# Mutating a minibinder against a Klebsiella gp53-like protein

The target is a gp53-like domain-containing protein from Klebsiella pneumoniae. Its binding site is an exposed β-strand edge, lined with largely hydrophobic side chains and flanked by a loop.

Target sequence: MIINGARRVLYIQWGGFTGTTDSSGSNGIYENSNITVTWPVAFPNAVFQVITGGSSDVSGVGQQEMAWSLAKTKTYGVFGFQCRTPNASMTGSYLVIGY

Starting binder, 93 residues long: GIEYDFNPYEGDEVTLNARGAAEALELIFEAAGYVPRLRVKKKSDDLFHIFITLRDKEDPDAEPEYLLATLTKNKKTGGYVLMISDNDPKDNQ

Folding the sequences together gives this model.
């Protein structure tokens, strides 16, 4: 494919990540912002975009559950998530596109 | 249309992702104004090749585009990689 002026490979990668929210929180929201995910294969040139989502494993606490991307590099991404439960197990997923 | 050289409905995770990738690519290219033909070949338990021929809906006499999409599952991370590149027209026959 022609990407940024040359014949290149488009990479689309996806997978999951897990983590645990902290114990202290702020205003009833508990988070973890240090989830590092190594991509299955490093991008040779650049990452266009990362999309993520997530939820807790705790039933009945869906309010304020979210995940976000904090950083994206050719080799890894950093993610965070939050929910209303301290020390909660959370599962996220990612879709990352680049070349 | 999509052709497979394996049973795409076996229900295991890897087969589901291979079928899902092929179906998603078909939908994306149809939305982009093509008539896509996909042939999905299983190379191993964790490796699939998707040969793609794209004809322009508004110019059916134009030379088709030929792509190869390769799907792999990374056993260490459990994540998937879909790599899409130009392909030789001879390999898409």
């Amino acid at each position: 494919m022609i990407i940024n002026g040359a014949r290149r490979v488009l990479y689309i990668q996806w997978g999951g990540f897990t983590g645990t929210t902290d114990s202290s929180g702020s205003n009833g929201i508990y988070e973890n912002s240090n989830i590092t995910v190594t991509w299955p294969v490093a991008f040779p040139n650049a990452v266009f975009q990362v999309i993520t989502g997530g939820s807790s494993d705790v039933s009945g606490v869906g309010q304020q559950e979210m995940a976000w991307s904090l950083a994206k590099t050719k080799t890894y991404g950093v993610f965070g998530f939050q929910c209303r439960t301290p020390n909660a197990s959370m599962t996220g997923s990612y879709l990352v596109i680049g070349y | 249309g999509i052709e497979y050289d394996f049973n795409p409905y076996e229900g295991d995770e890897v087969t589901l992702n291979a079928r899902g990738a092929a179906e998603a690519l078909e939908l994306i290219f149809e939305a982009a104004g093509y008539v896509p033909r996909l042939r999905v070949k299983k190379k191993s338990d964790d490796l699939f090749h998707i040969f793609i021929t794209l004809r322009d809906k508004e110019d059916p006499d134009a030379e088709p585009e030929y792509l190869l999409a390769t799907l792999t599952k990374n056993k260490k991370t459990g994540g998937y990689v879909l790599m899409i590149s130009d392909n030789d027209p001879k390999d898409n026959q």

The binder's fifth strand lies along that edge, where its Tyr80, Leu82 and Ile84 form backbone hydrogen bonds with target Trp14, Ile12 and Leu10, respectively. Every structure and outcome here comes from computation, with nothing measured in an experiment. Each round mutates the baseline, meaning the best design so far.

## Round 1

What happens when binder leucine 82 changes to arginine and serine 85 to methionine? The design ranks far worse, and no reliable complex is predicted. Ser85 only grazes the target, but Leu82 rests against target Ile12 and Trp14, a greasy patch that plausibly resists a charge.

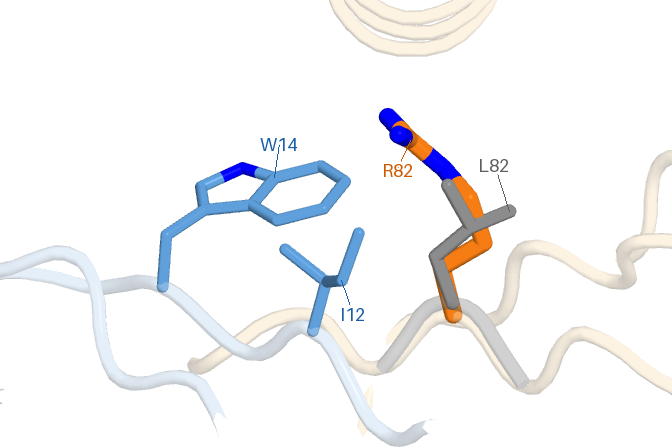
Leucine 82 to arginine, with the old side chain gray, the new one orange, and target Ile12 and Trp14 blue. In every panel, a dashed line is a polar contact in that particular model; a bond that most other predictions lack is treated as absent in the text.

## Round 2

How do glycine 79 to valine and isoleucine 84 to leucine fare on the same binder strand? Binding is predicted to be much weaker, and the binder's placement becomes uncertain. Valine may crowd the space near target Trp14 and Pro40, or leucine may fit target Met1 and Leu10 less well than isoleucine does.

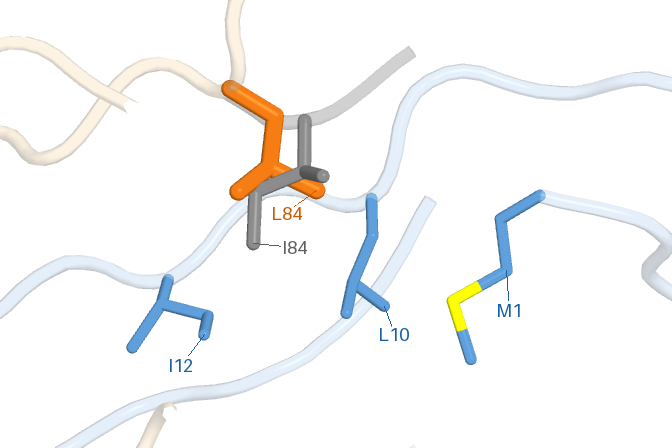
Isoleucine 84 to leucine, beside target Met1, Leu10 and Ile12.

## Round 3

What about leucine 16 to arginine in the binder's first helix, with asparagine 74 to serine in its fourth strand? The modelled interface improves, and both mutations enter the baseline. Serine still lies against target Pro40 but gives up asparagine's hydrogen bond to that backbone, while position 16 has no lasting target contact before or after. The contacts do not explain the gain.

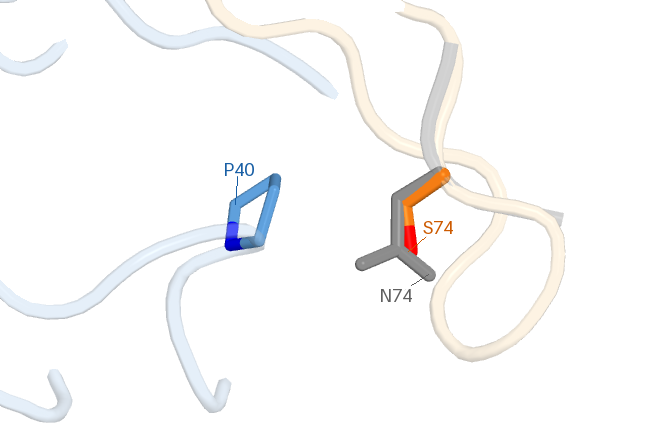
Asparagine 74 to serine, next to target Pro40.

## Round 4

What follows from changing binder isoleucine 84 to phenylalanine and aspartate 86 to glutamate? The pair is expected to hurt badly. The ring packs against target Leu10 and Ile12 and leaves Met1. Glutamate keeps the salt bridge to target Arg7 but drops the hydrogen bond to the Met1 backbone, so a looser hold on Met1 may be the cost.

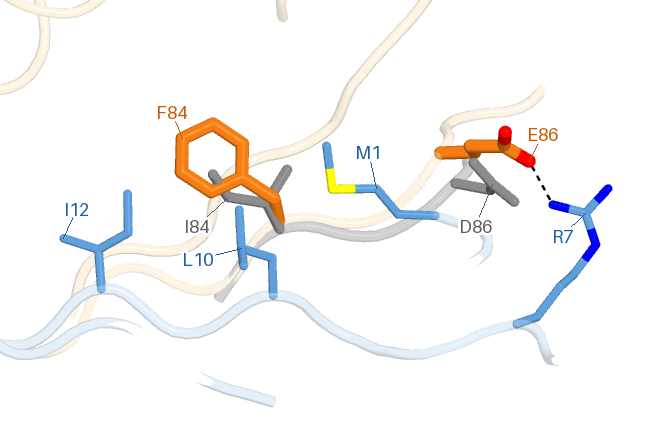
Isoleucine 84 to phenylalanine and aspartate 86 to glutamate, with target Met1, Arg7, Leu10 and Ile12.

## Round 5

How does the binder respond to asparagine 17 to tyrosine in its first helix and leucine 71 to tyrosine in its fourth strand? Its modelled interface deteriorates sharply. Both rings touch target Trp14, as Leu71 does in the baseline, but the hydrogen bond from Asn17 disappears. Aromatic bulk seems a poor substitute for that polar contact.

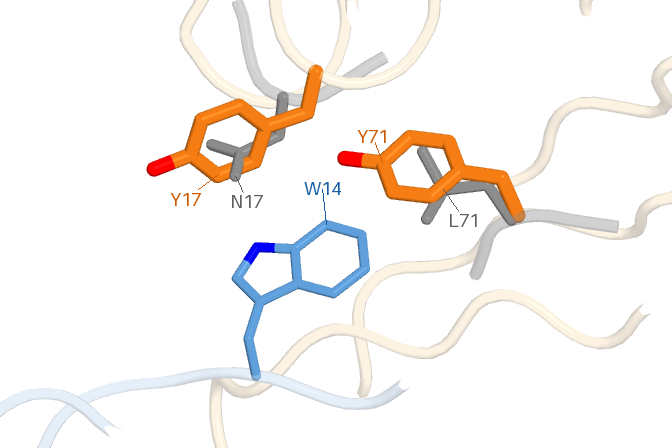
Leucine 71 to tyrosine and asparagine 17 to tyrosine, around target Trp14.

## Round 6

What if binder tyrosine 80 goes to aspartate and leucine 82 to phenylalanine? The design ranks far worse and has no dependable bound arrangement. Both original side chains cover target Trp14. Aspartate probably strips away nonpolar cover, while phenylalanine may be too bulky beside target Ile12.

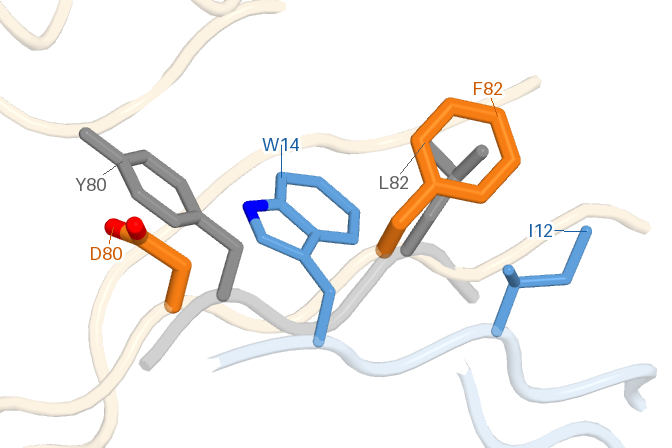
Leucine 82 to phenylalanine and tyrosine 80 to aspartate, with target Ile12 and Trp14.

## Round 7

Where do valine 81 to isoleucine and aspartate 86 to glutamate take the binder? It ranks about the same, so the baseline stays. Isoleucine meets target Gln13, Pro40 and Val41 just as valine does. Glutamate retains the salt bridge to target Arg7 and trades the Met1 hydrogen bond for packing. This tolerance suggests that phenylalanine is the larger problem in round 4.

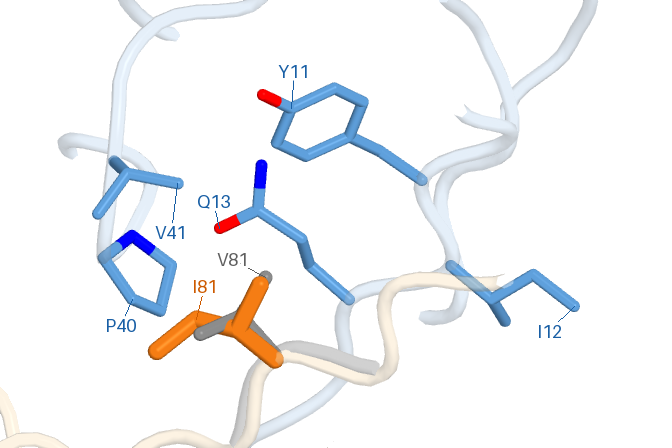
Valine 81 to isoleucine, among target Tyr11, Ile12, Gln13, Pro40 and Val41.

## Round 8

What comes of changing binder leucine 71 to methionine and isoleucine 84 to serine? The design is predicted to bind more weakly. Methionine still touches target Trp14, while serine exchanges packing against target Leu10 for a hydrogen bond to its backbone. Binder Val81 also loses target Val41, and Asp86 its bond to target Met1. The added hydrogen bond apparently cannot cover these losses.

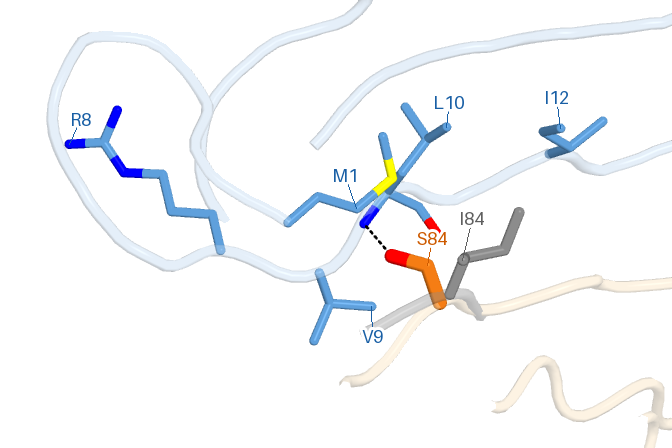
Isoleucine 84 to serine, with target Met1, Arg8, Val9, Leu10 and Ile12.

## Round 9

How does the binder take leucine 67 to alanine and leucine 82 to methionine? Predicted binding is essentially unchanged, and neither mutation is kept. Alanine, in the fourth strand, loses only a faint touch on target Met1. Methionine preserves the backbone pairing and the packing against target Ile12 and Trp14, probably because it is nonpolar and flexible.

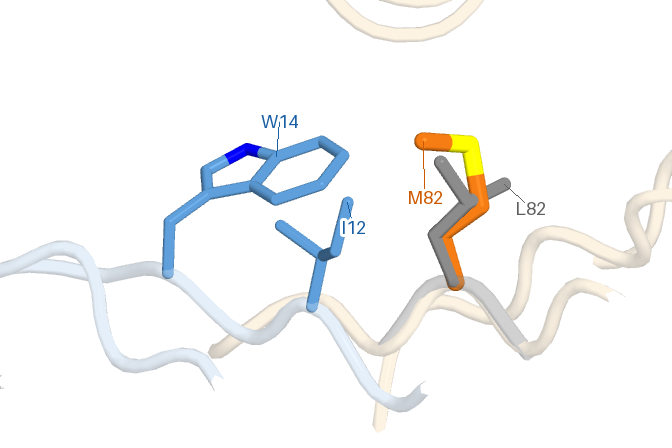
Leucine 82 to methionine, beside target Ile12 and Trp14.

## Round 10

What is the effect of binder methionine 83 to phenylalanine with aspartate 86 to lysine? The modelled interface deteriorates greatly. Phenylalanine keeps methionine's contacts with target Val9 and Tyr11, but lysine loses both the Arg7 salt bridge and the Met1 hydrogen bond, and binder Ile84 slips off Met1. Repulsion between lysine and the target's arginine is a likely contributor.

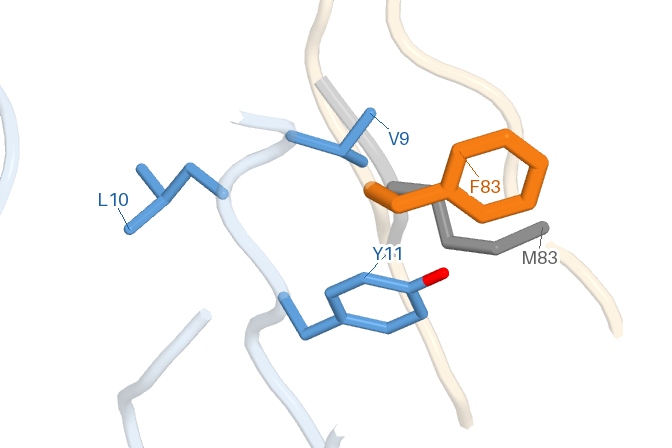
Methionine 83 to phenylalanine, with target Val9, Leu10 and Tyr11.

## Round 11

What happens with binder alanine 69 to glycine and serine 85 to lysine? The design is predicted to bind more tightly and becomes the baseline. Where serine only brushes target Met1 and Val9, lysine packs against Val9, presumably through its long hydrocarbon stem. Position 69, in the fourth strand, makes no persistent target contact either way, though an indirect contribution remains possible.

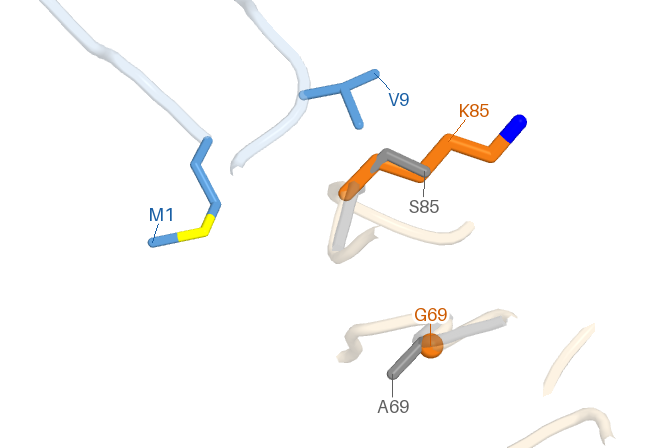
Serine 85 to lysine and alanine 69 to glycine, with target Met1 and Val9.

## Round 12

How do binder lysine 73 to arginine and methionine 83 to lysine compare with this baseline? They rank worse. Position 73 does not engage the target in either form. Lys83 still reaches target Val9 and Tyr11, but the baseline's packing of binder Lys85 on Val9 and binder Ala21 on target Trp14 is gone. A charge may suit this patch less well than methionine.

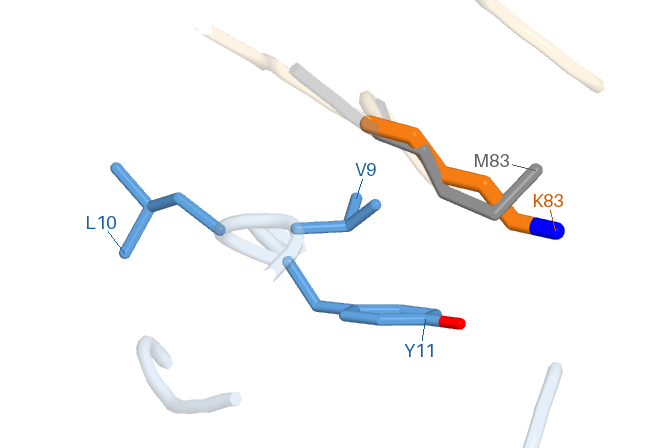
Methionine 83 to lysine, beside target Val9, Leu10 and Tyr11.

## Round 13

What about binder asparagine 17 to glutamine and isoleucine 84 to threonine? They are expected to hurt greatly. Glutamine keeps the hydrogen bond to target Trp14, and threonine keeps isoleucine's contacts while adding a bond to the target Leu10 backbone. These local contacts do not explain the drop, although binder Val81 loses target Val41 and Lys85 loses target Val9, hinting at a shifted strand.

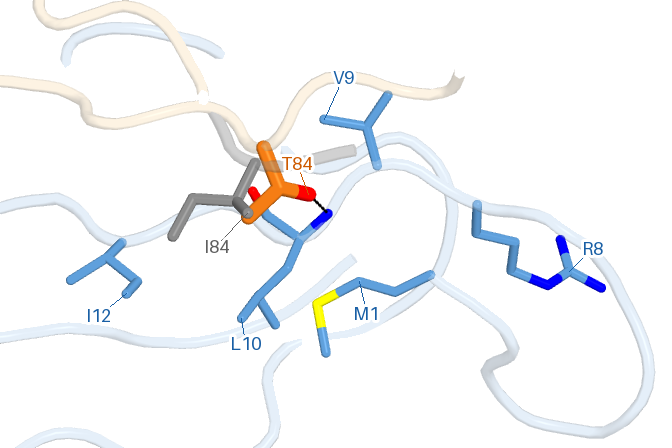
Isoleucine 84 to threonine, among target Met1, Arg8, Val9, Leu10 and Ile12.

## Round 14

What do serine 74 to tyrosine and valine 81 to tyrosine do to the binder? It is predicted to bind far more weakly. Both positions keep their partners around target Pro40, yet binder Ala21, Ile84 and Lys85 part from target Trp14, Met1 and Val9, respectively. Large rings near the loop may lever the binder out of position.

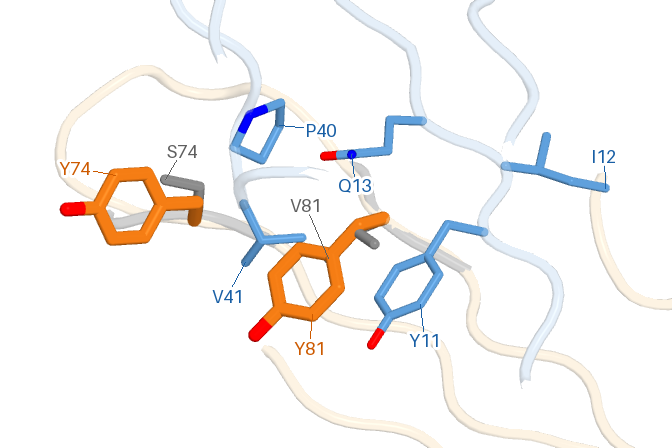
Valine 81 to tyrosine and serine 74 to tyrosine, with target Tyr11, Ile12, Gln13, Pro40 and Val41.

## Round 15

What if binder asparagine 17 changes to leucine and leucine 67 to asparagine? The design ranks far worse, with no trustworthy complex. Leucine's side chain cannot hydrogen-bond to target Trp14. Since position 67 accepts alanine in round 9, suspicion falls more on position 17, though the pair is not separated.

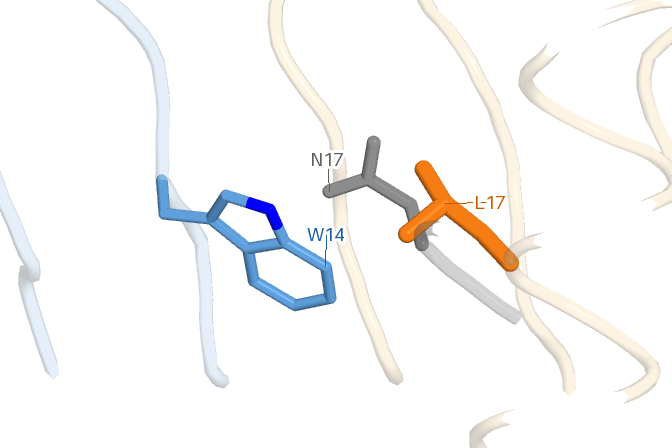
Asparagine 17 to leucine, next to target Trp14.

## Round 16

How does the binder fare with asparagine 17 to arginine and serine 74 to glycine? The modelled interface deteriorates severely. Arginine lies against target Trp14 without the hydrogen bond, and glycine scarcely reaches target Pro40. Binder Ala21, Ile84 and Lys85 also lose packing, and new contacts, such as binder Thr77 on Pro40, do not appear to compensate.

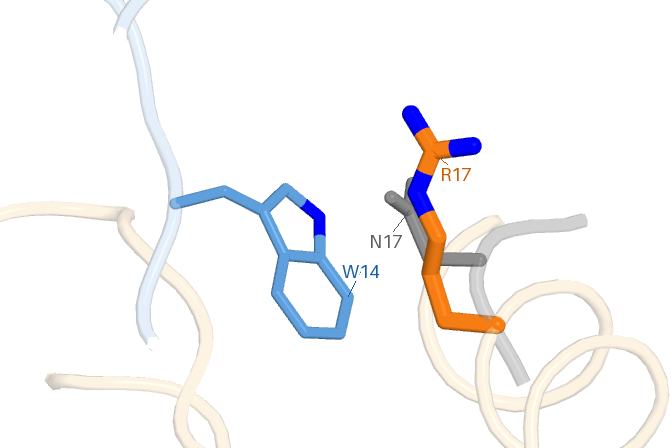
Asparagine 17 to arginine, beside target Trp14.

## Round 17

What results from binder methionine 83 to isoleucine and isoleucine 84 to tryptophan? Much weaker binding is predicted. Ile83 retains target Val9 and Tyr11, but tryptophan packs against target Leu10 and Ile12 and abandons Met1, to which binder Asp86 also loses its hydrogen bond. As in round 4, a ring seems too large for position 84.

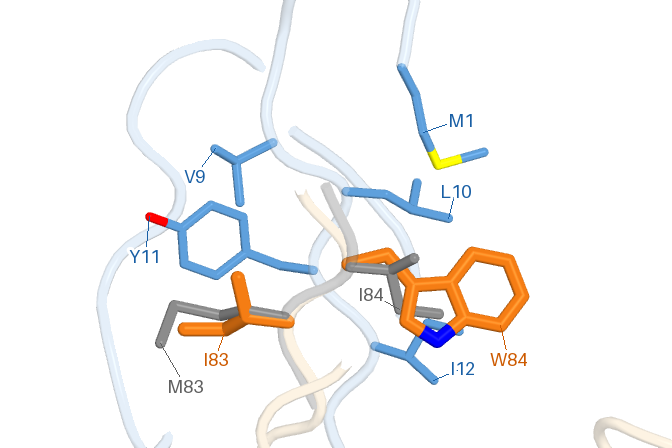
Isoleucine 84 to tryptophan and methionine 83 to isoleucine, with target Met1, Val9, Leu10, Tyr11 and Ile12.

## The final design and what the target wants

The best design is the one from round 11, which ranks far better than the start and has a confidently predicted interface. It carries leucine 16 to arginine, asparagine 74 to serine, alanine 69 to glycine and serine 85 to lysine.

Final sequence: GIEYDFNPYEGDEVTRNARGAAEALELIFEAAGYVPRLRVKKKSDDLFHIFITLRDKEDPDAEPEYLLGTLTKSKKTGGYVLMIKDNDPKDNQ

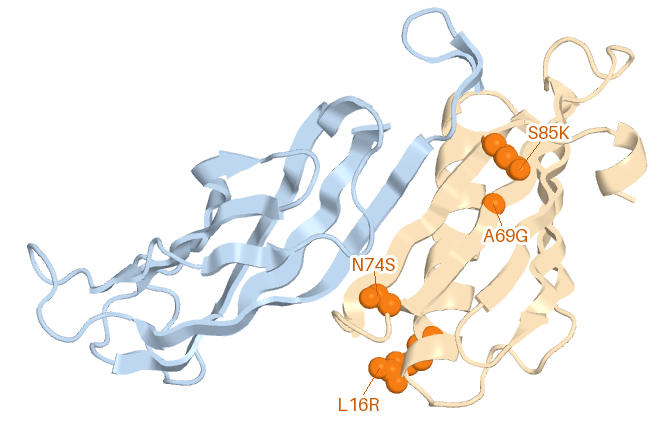
The whole final complex, with the target pale blue, the binder pale orange and the side chains that differ from the start as orange spheres.

The predictions favor a binder strand paired with the target's edge through positions 80, 82 and 84. Because mutations come in pairs, the preferences of single positions are inferences. Around target Trp14, the favored binder residues are hydrogen-bonding Asn17, aromatic Tyr80, and nonpolar Ala21 and Leu71, with leucine or methionine at 82. Isoleucine at 84 suits target Met1 and Leu10, and an acid at 86 complements target Arg7. Near target Pro40, the predictions favor serine at 74 and valine or isoleucine at 81, while binder Met83 and Lys85 cover target Val9.

They argue against replacing binder Asn17 or Ile84, adding rings at 71, 74, 81 or 82, placing an acid at 80, or putting a positive charge at 82, 83 or 86.